# Designing a minibinder for a Clostridium Nudix hydrolase domain

The target is a Nudix hydrolase domain-containing protein from Clostridium.

Target sequence: MAKIIACSLIIKDDFNNVLILNKRVKRGEIETWSILNQKIKGKEIHDKCITRCAKENLKALVFDVKEFKEYIFNKETDESIMVCTGEIRERFILDSKKYKDSKWVSIRNFQDYNFIECEKEMLKDFFAS

Starting binder sequence: PFTIEELEELIAQLEWQLYFLRMFLEQNEDGGGDDGEEREEVEEEIEKLREMLRALYRMLRRERRRQRQ

Predicted structure:
């Protein structure tokens, strides 16, 4: 059985647009866009991890949290990341230490943005679902 | 010799491991006052994974060229 050690959060709206975040990068690093992710602390359930993720990064509550897909990242240890979806019903405030901007994207234009390959796979899977 | 499929699977496994290690570093920056040794170990592992990935991508490009002929 897979052991889930982290969660990722895809924030979506009613039209399946997804919130993506422009990460602040160190000098010399390539600019990337991202979704949210959070290591699980101890034995907390996924909803608690996702709630903490939204509060720390967006200072916002997240609603309608649903598990979307589990991605095994280490087949020898069976360790995995659970990707969840959720919605924000209020204005959010980006954690300006981590992010410089945010944008809503759709299935039509999300590939115009540079993502880490693993998150690109998560988004491709989400938009194809 | 590895097939294209085997190379792609190995690359995917290493990319996922690299993704998690990067998440570990990012989320421990603010929380760990004295994580210097653990942080250095993770950074070394990241560099090892990057070297392995570079080699695997070279092998994959070579194998793809061979099959296009």
């Amino acid at each position: 059985m897979a052991k889930i050690i982290a969660c990722s959060l895809i924030i979506k709206d009613d039209f399946n647009n997804v919130l993506i975040l422009n990460k602040r990068v160190k000098r010399g690093e390539i600019e990337t866009w991202s979704i949210l992710n959070q290591k699980i602390k101890g034995k907390e359930i996924h909803d608690k991890c996702i709630t903490r993720c939204a509060k720390e990064n967006l200072k916002a509550l997240v609603f309608d949290v649903k598990e979307f897909k589990e991605y095994i990242f280490n087949k020898e240890t069976d360790e995995s990341i659970m990707v969840c979806t959720g919605e924000i019903r209020e204005r959010f405030i980006l954690d300006s230490k981590k992010y410089k901007d945010s944008k809503w994207v759709s299935i039509r234009n999300f590939q115009d943005y540079n993502f880490i390959e693993c998150e690109k796979e998560m988004l491709k899977d989400f938009f194809a679902s | 010799p590895f097939t294209i499929e085997e190379l792609e699977e190995l690359i995917a496994q290493l990319e996922w491991q690299l993704y998690f290690l990067r998440m570990f570093l990012e989320q421990n920056e603010d929380g760990g006052g004295d994580d210097g040794e653990e942080r250095e170990e993770v950074e070394e592992e990241i560099e090892k994974l990057r070297e392995m990935l570079r080699a695997l991508y070279r092998m994959l490009r070579r194998e793809r060229r061979r099959q296009r002929q």

All structures and binding outcomes here are predictions, with no affinity measurements behind them.

## Helix 1 and the hydrophobic patch

Q: What happens when W16F puts a smaller aromatic ring on the binder's first helix?

A: The candidate is a far better predicted binder and becomes the baseline, the design that further edits build on. W16 lies against target Y71, F73, C118 and M122, while F16 trades Y71 for I72 and I81.

The pose shifts too. Binder Q17 gains target F73, binder Y19 exchanges target I81 and M122 for I116, and binder F20 leaves target I5. The smaller ring may let the helix settle more snugly into this hydrophobic patch.

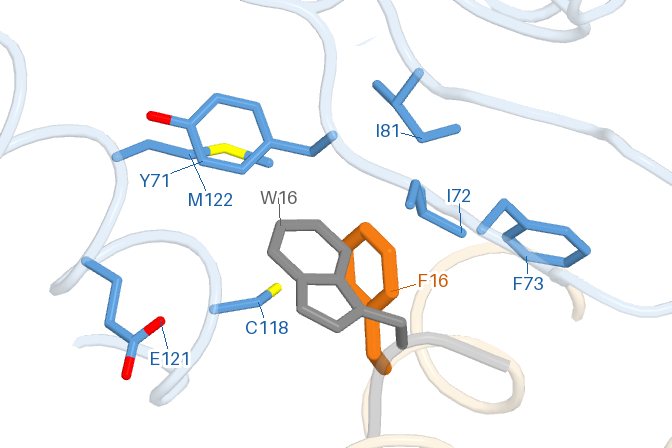
W16F, with the old side chain in gray, the new one in orange, and target residues including Y71, I72, F73, I81 and M122 in blue. These views use one predicted model apiece and draw its polar contacts as dashes; the text goes by what most predictions agree on, which may be fewer bonds.

Q: How does Q17M fare, one position along?

A: It gives a better predicted binder and is carried forward. Q17 touches target F73 and hydrogen-bonds to its backbone. M17 gives up that bond but rests against both F73 and N74, suggesting that a flexible nonpolar chain suits this spot beside an aromatic ring.

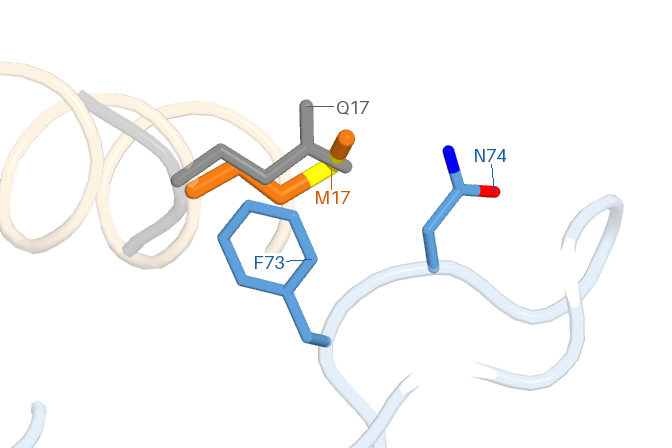
Q17M beside target F73 and N74.

Q: What does Y19F do by removing a hydroxyl from helix 1?

A: The result is a far poorer predicted binder, so Y19 stays. The tyrosine meets target I116, C118 and E119 and hydrogen-bonds to target K23 and E119. Losing those bonds may be the cause, but the candidate cannot be placed reliably enough to tell.

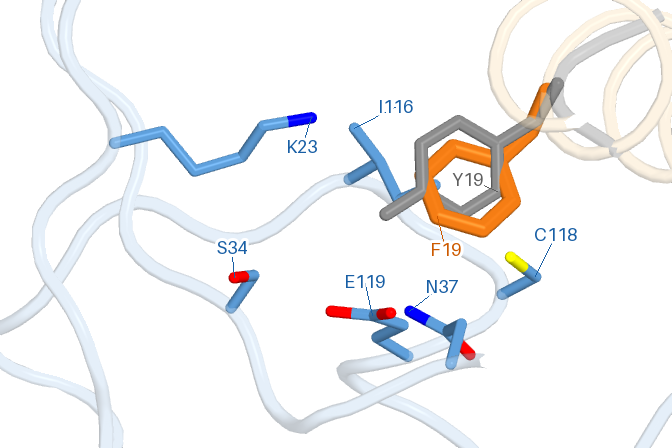
Y19F with target K23, I116, C118 and E119.

## Helix 2 opposite target K39

Q: What follows when E38Q turns an acid on the second helix into a neutral amide?

A: This is a much poorer predicted binder, and the baseline stands. Binder E38 forms a salt bridge with target K39, whereas the similarly sized glutamine finds no lasting partner. This baseline may depend on that charge pairing.

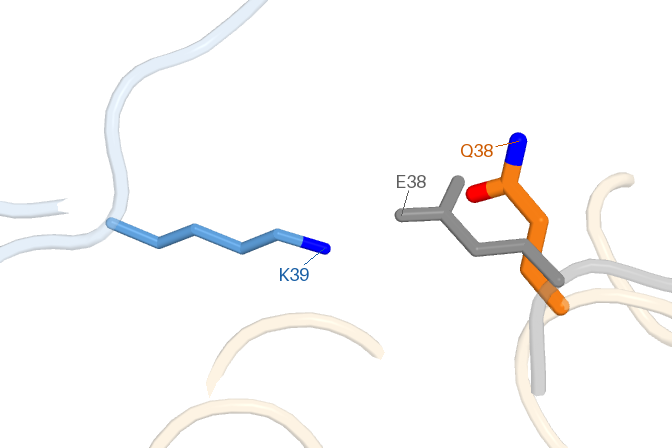
E38Q near target K39.

Q: And if E38K reverses the charge?

A: The candidate is a poorer predicted binder and is set aside. The bridge to target K39 disappears and the new lysine makes no consistent contact, though binder F16 picks up target Y71. The contacts do not clearly explain why reversing the charge costs less than removing it.

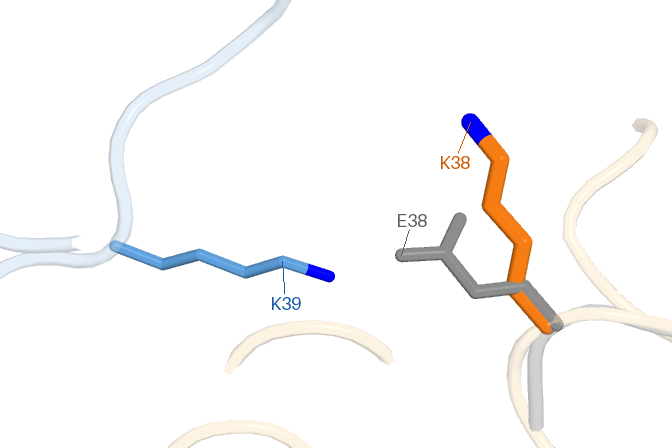
E38K near target K39.

Q: How about a hydrophobic side chain there, with E38L?

A: It makes a far poorer predicted binder, and E38 remains. Leucine cannot form the salt bridge with target K39, and the modelled complex is too uncertain to show what it does instead.

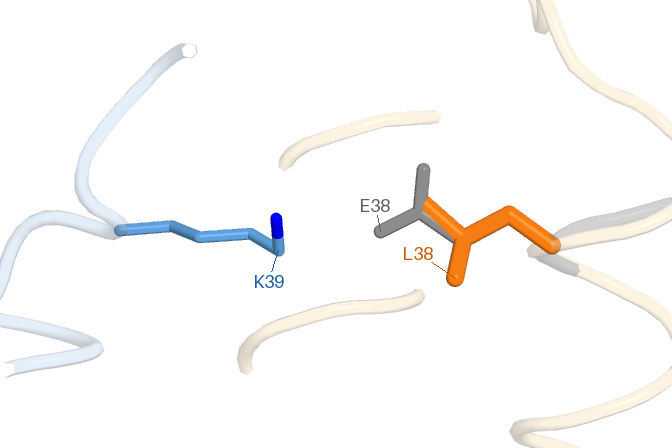
E38L near target K39, with the candidate laid onto the baseline's pose.

## Helix 1 around target N37

Q: What comes of M23N, which puts a short polar side chain on helix 1?

A: A better predicted binder results, and the baseline now carries W16F, Q17M and M23N. Like the methionine, binder N23 touches target N37, but it adds a hydrogen bond to target K23. Nearby, binder E26 gains a salt bridge with that lysine, and binder Q27 gains a hydrogen bond to target N37. An amide seems a closer match for this polar surface.

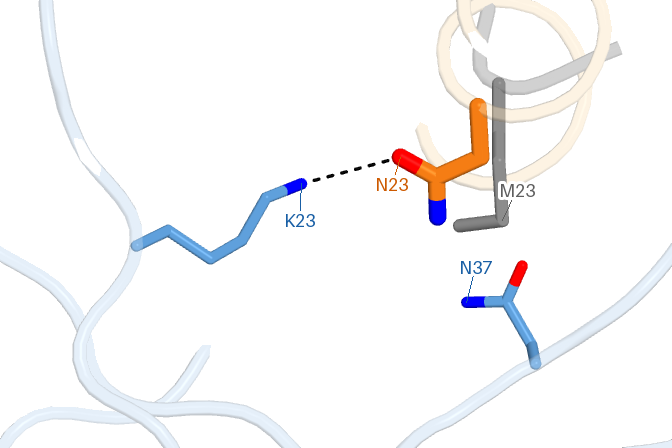
Binder edit M23N with target K23 and N37.

Q: What if F20M swaps a helix 1 ring for a flexible chain?

A: The candidate is a comparable predicted binder and is not adopted. F20 contacts target N37, F73, I81 and M122, and M20 keeps all but M122. Elsewhere, binder A12 reaches target E117 while binder Y19 loses target C118. Methionine apparently supplies enough nonpolar bulk to stand in for the ring.

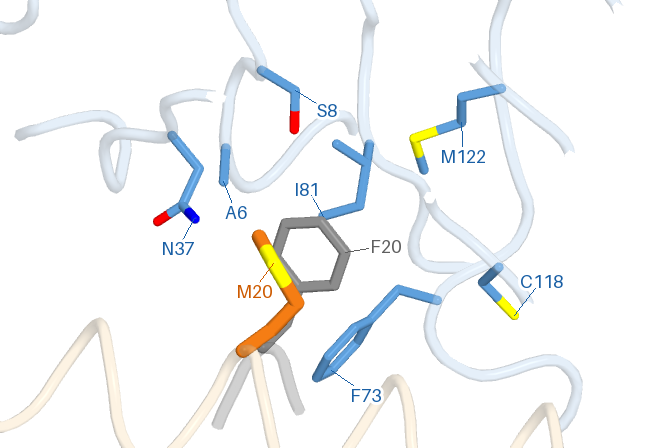
F20M among target N37, F73, I81 and M122.

## The margins and the surface near target E119

Q: How does N28V, at the end of helix 1, affect the design?

A: It is about as good a predicted binder as the baseline, which keeps N28. Neither side chain holds on to the target in this pose, which probably explains the indifference.

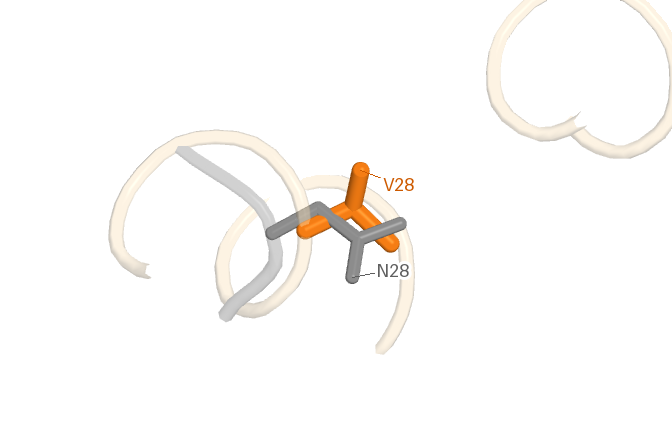
N28V, with no target residue close enough to draw.

Q: What does Y19F do now that the baseline includes M23N?

A: This time it yields a similar predicted binder, and Y19 is retained. F19 still sits against target I116, C118 and E119, losing only the hydrogen bond to E119.

In the earlier baseline, Y19 also bonds to target K23, a residue now engaged by binder N23 and E26. That may be why the hydroxyl has become dispensable: the cost of an edit can depend on its neighbours.

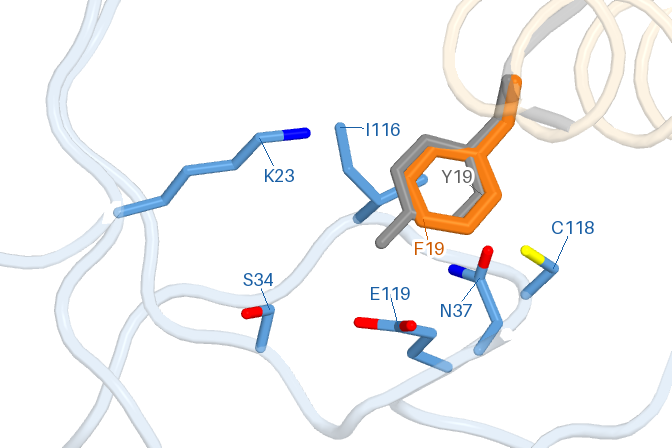
Y19F in the M23N background, with target K23, I116, C118 and E119.

Q: What is the effect of R50E, a charge reversal on helix 2?

A: The candidate is an essentially equivalent predicted binder, so the baseline is unchanged. Neither arginine nor glutamate has a regular target partner here, so the charge likely matters little to the interface.

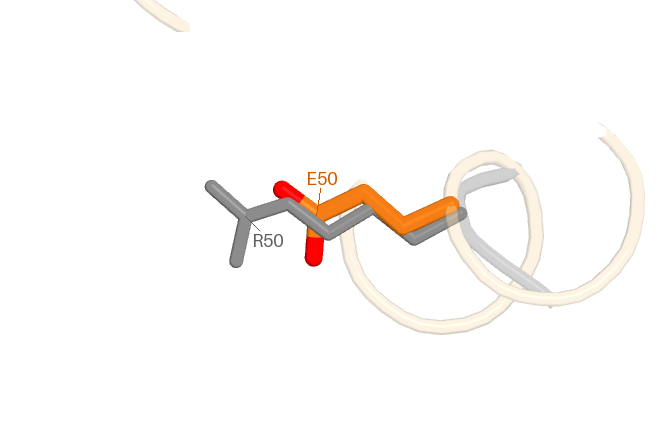
R50E, with no target residue within drawing range.

## Along the target strand from N37 to K39

Q: What happens when Q27M replaces an amide late in helix 1 with a nonpolar chain?

A: It produces a far poorer predicted binder and is dropped. Binder Q27 hydrogen-bonds to the backbone of target N37 and K39 and to the N37 side chain, while leaning on target Q38. Methionine has similar reach but cannot reproduce those bonds, a plausible reason why no trustworthy pose emerges.

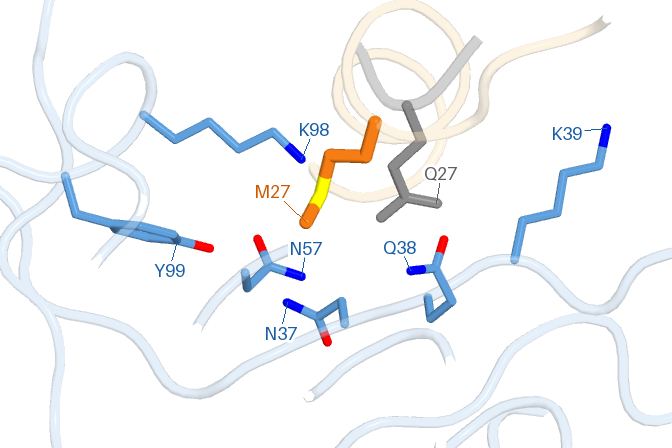
Q27M with target N37, Q38 and K39.

Q: How does Q27T, a shorter polar option, compare?

A: It too is a much poorer predicted binder, and Q27 stays. Threonine makes no persistent contact with the target, and binder N23 no longer rests on target N37. Together, the two candidates suggest that this position needs both length and hydrogen-bonding ability.

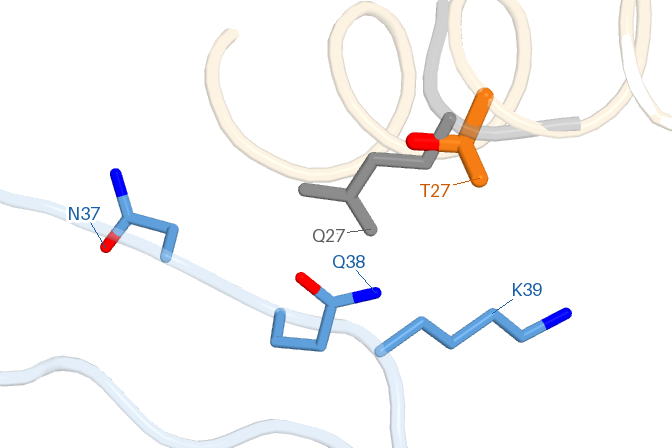
Q27T beside target N37, Q38 and K39.

Q: Back on helix 2, what does E38M do?

A: The candidate is roughly as good a predicted binder as the baseline, which keeps E38. The salt bridge to target K39 goes, and methionine forms no stable contact in its place, so the bridge is not always required. The bonds that arrive with M23N may cushion its loss, or methionine may simply be better tolerated than the earlier replacements. These candidates cannot separate the two explanations.

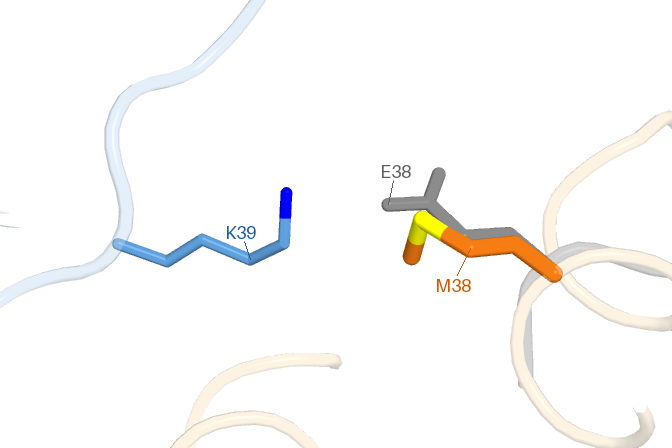
E38M near target K39.

## The aromatic face of helix 1

Q: What if Y19V exchanges the ring for a small branched side chain?

A: The outcome is a far poorer predicted binder, leaving the baseline as it is. Valine reaches target I116 but loses C118 and E119, hydrogen bond included, and binder F20 parts from target M122. Since phenylalanine is tolerated on this same baseline, the ring's bulk appears to matter. Valine's weaker preference for helices could contribute as well.

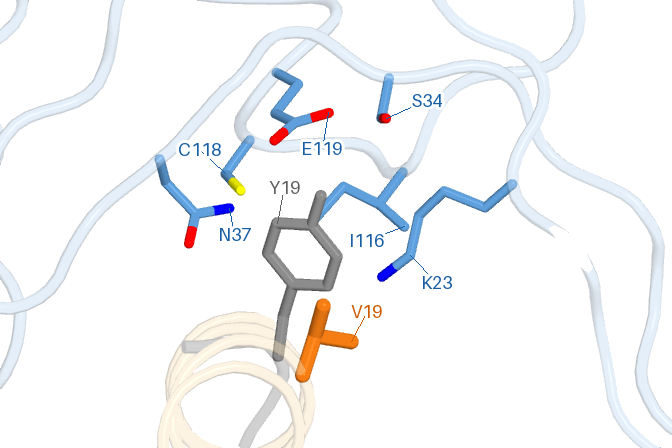
Y19V with target I116, C118 and E119.

Q: How does the design respond to F24L, which is smaller but still hydrophobic?

A: It is a poorer predicted binder, and F24 is kept. The ring lies against target I5, A6 and K39, while leucine gives up I5 and adds N37 and Q38 in a shifted pose. Binder F20 gains target A6 and C118, and binder R22 forms a salt bridge with target E29.

However, binder Q13 loses its hydrogen bonds to the backbone of target I72 and F73, and binder F16 loses target M122. The larger ring may hold the helix in an orientation that serves those distant contacts.

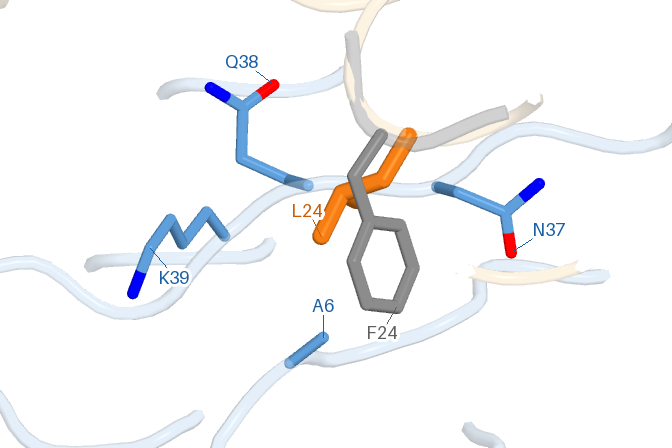
F24L with target A6, N37, Q38 and K39, the old binder laid onto the new pose.

Q: What results from F20P, in the middle of the helix?

A: This candidate is a far poorer predicted binder and is not taken up. F20 nestles against target N37, F73, I81 and M122, whereas the proline version has no dependable placement. Proline lacks the reach of phenylalanine or methionine, as well as the backbone NH that a helix uses for hydrogen bonding, so it may both leave a gap and distort the helix.

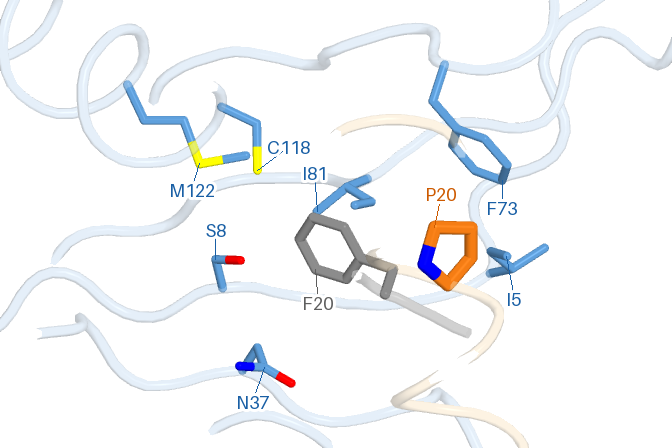
F20P among target N37, F73, I81 and M122.

## The whole interface

The best design combines W16F, Q17M and M23N. It is a far better predicted binder than the starting design, and its interface is modelled with confidence.

Final binder sequence: PFTIEELEELIAQLEFMLYFLRNFLEQNEDGGGDDGEEREEVEEEIEKLREMLRALYRMLRRERRRQRQ

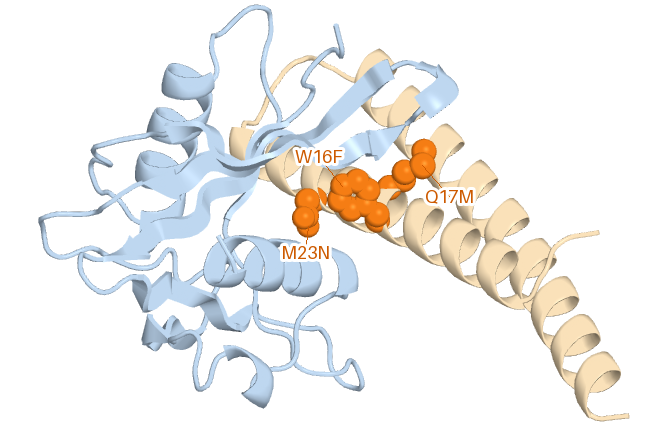
The final complex, with the target in pale blue, the binder in pale orange, and the side chains changed by W16F, Q17M and M23N as orange spheres.

The predictions favor a helix that presents nonpolar side chains to the patch around target F73, I81, C118 and M122. On the binder, that means phenylalanine over tryptophan at 16, methionine over glutamine at 17, and phenylalanine or methionine at 20. Position 19 does best with an aromatic ring, and tyrosine is the safer choice because it works in both backgrounds tested. At 24, beside target I5 and A6, phenylalanine is preferred to leucine.

Around that core, the predictions favor polar groups that can reach their partners. Binder Q13 and Q27 hydrogen-bond to the target backbone, while binder N23 and E26 engage target K23. On helix 2, glutamate at 38 is the dependable choice opposite target K39, although methionine is tolerated in the final background. Binder positions 28 and 50 are indifferent to the edits tried.

The predictions argue against proline at binder position 20, valine at 19, and either a shorter or a nonpolar side chain at 27. Glutamine, lysine and leucine at 38 are also disfavored, at least before M23N is in place.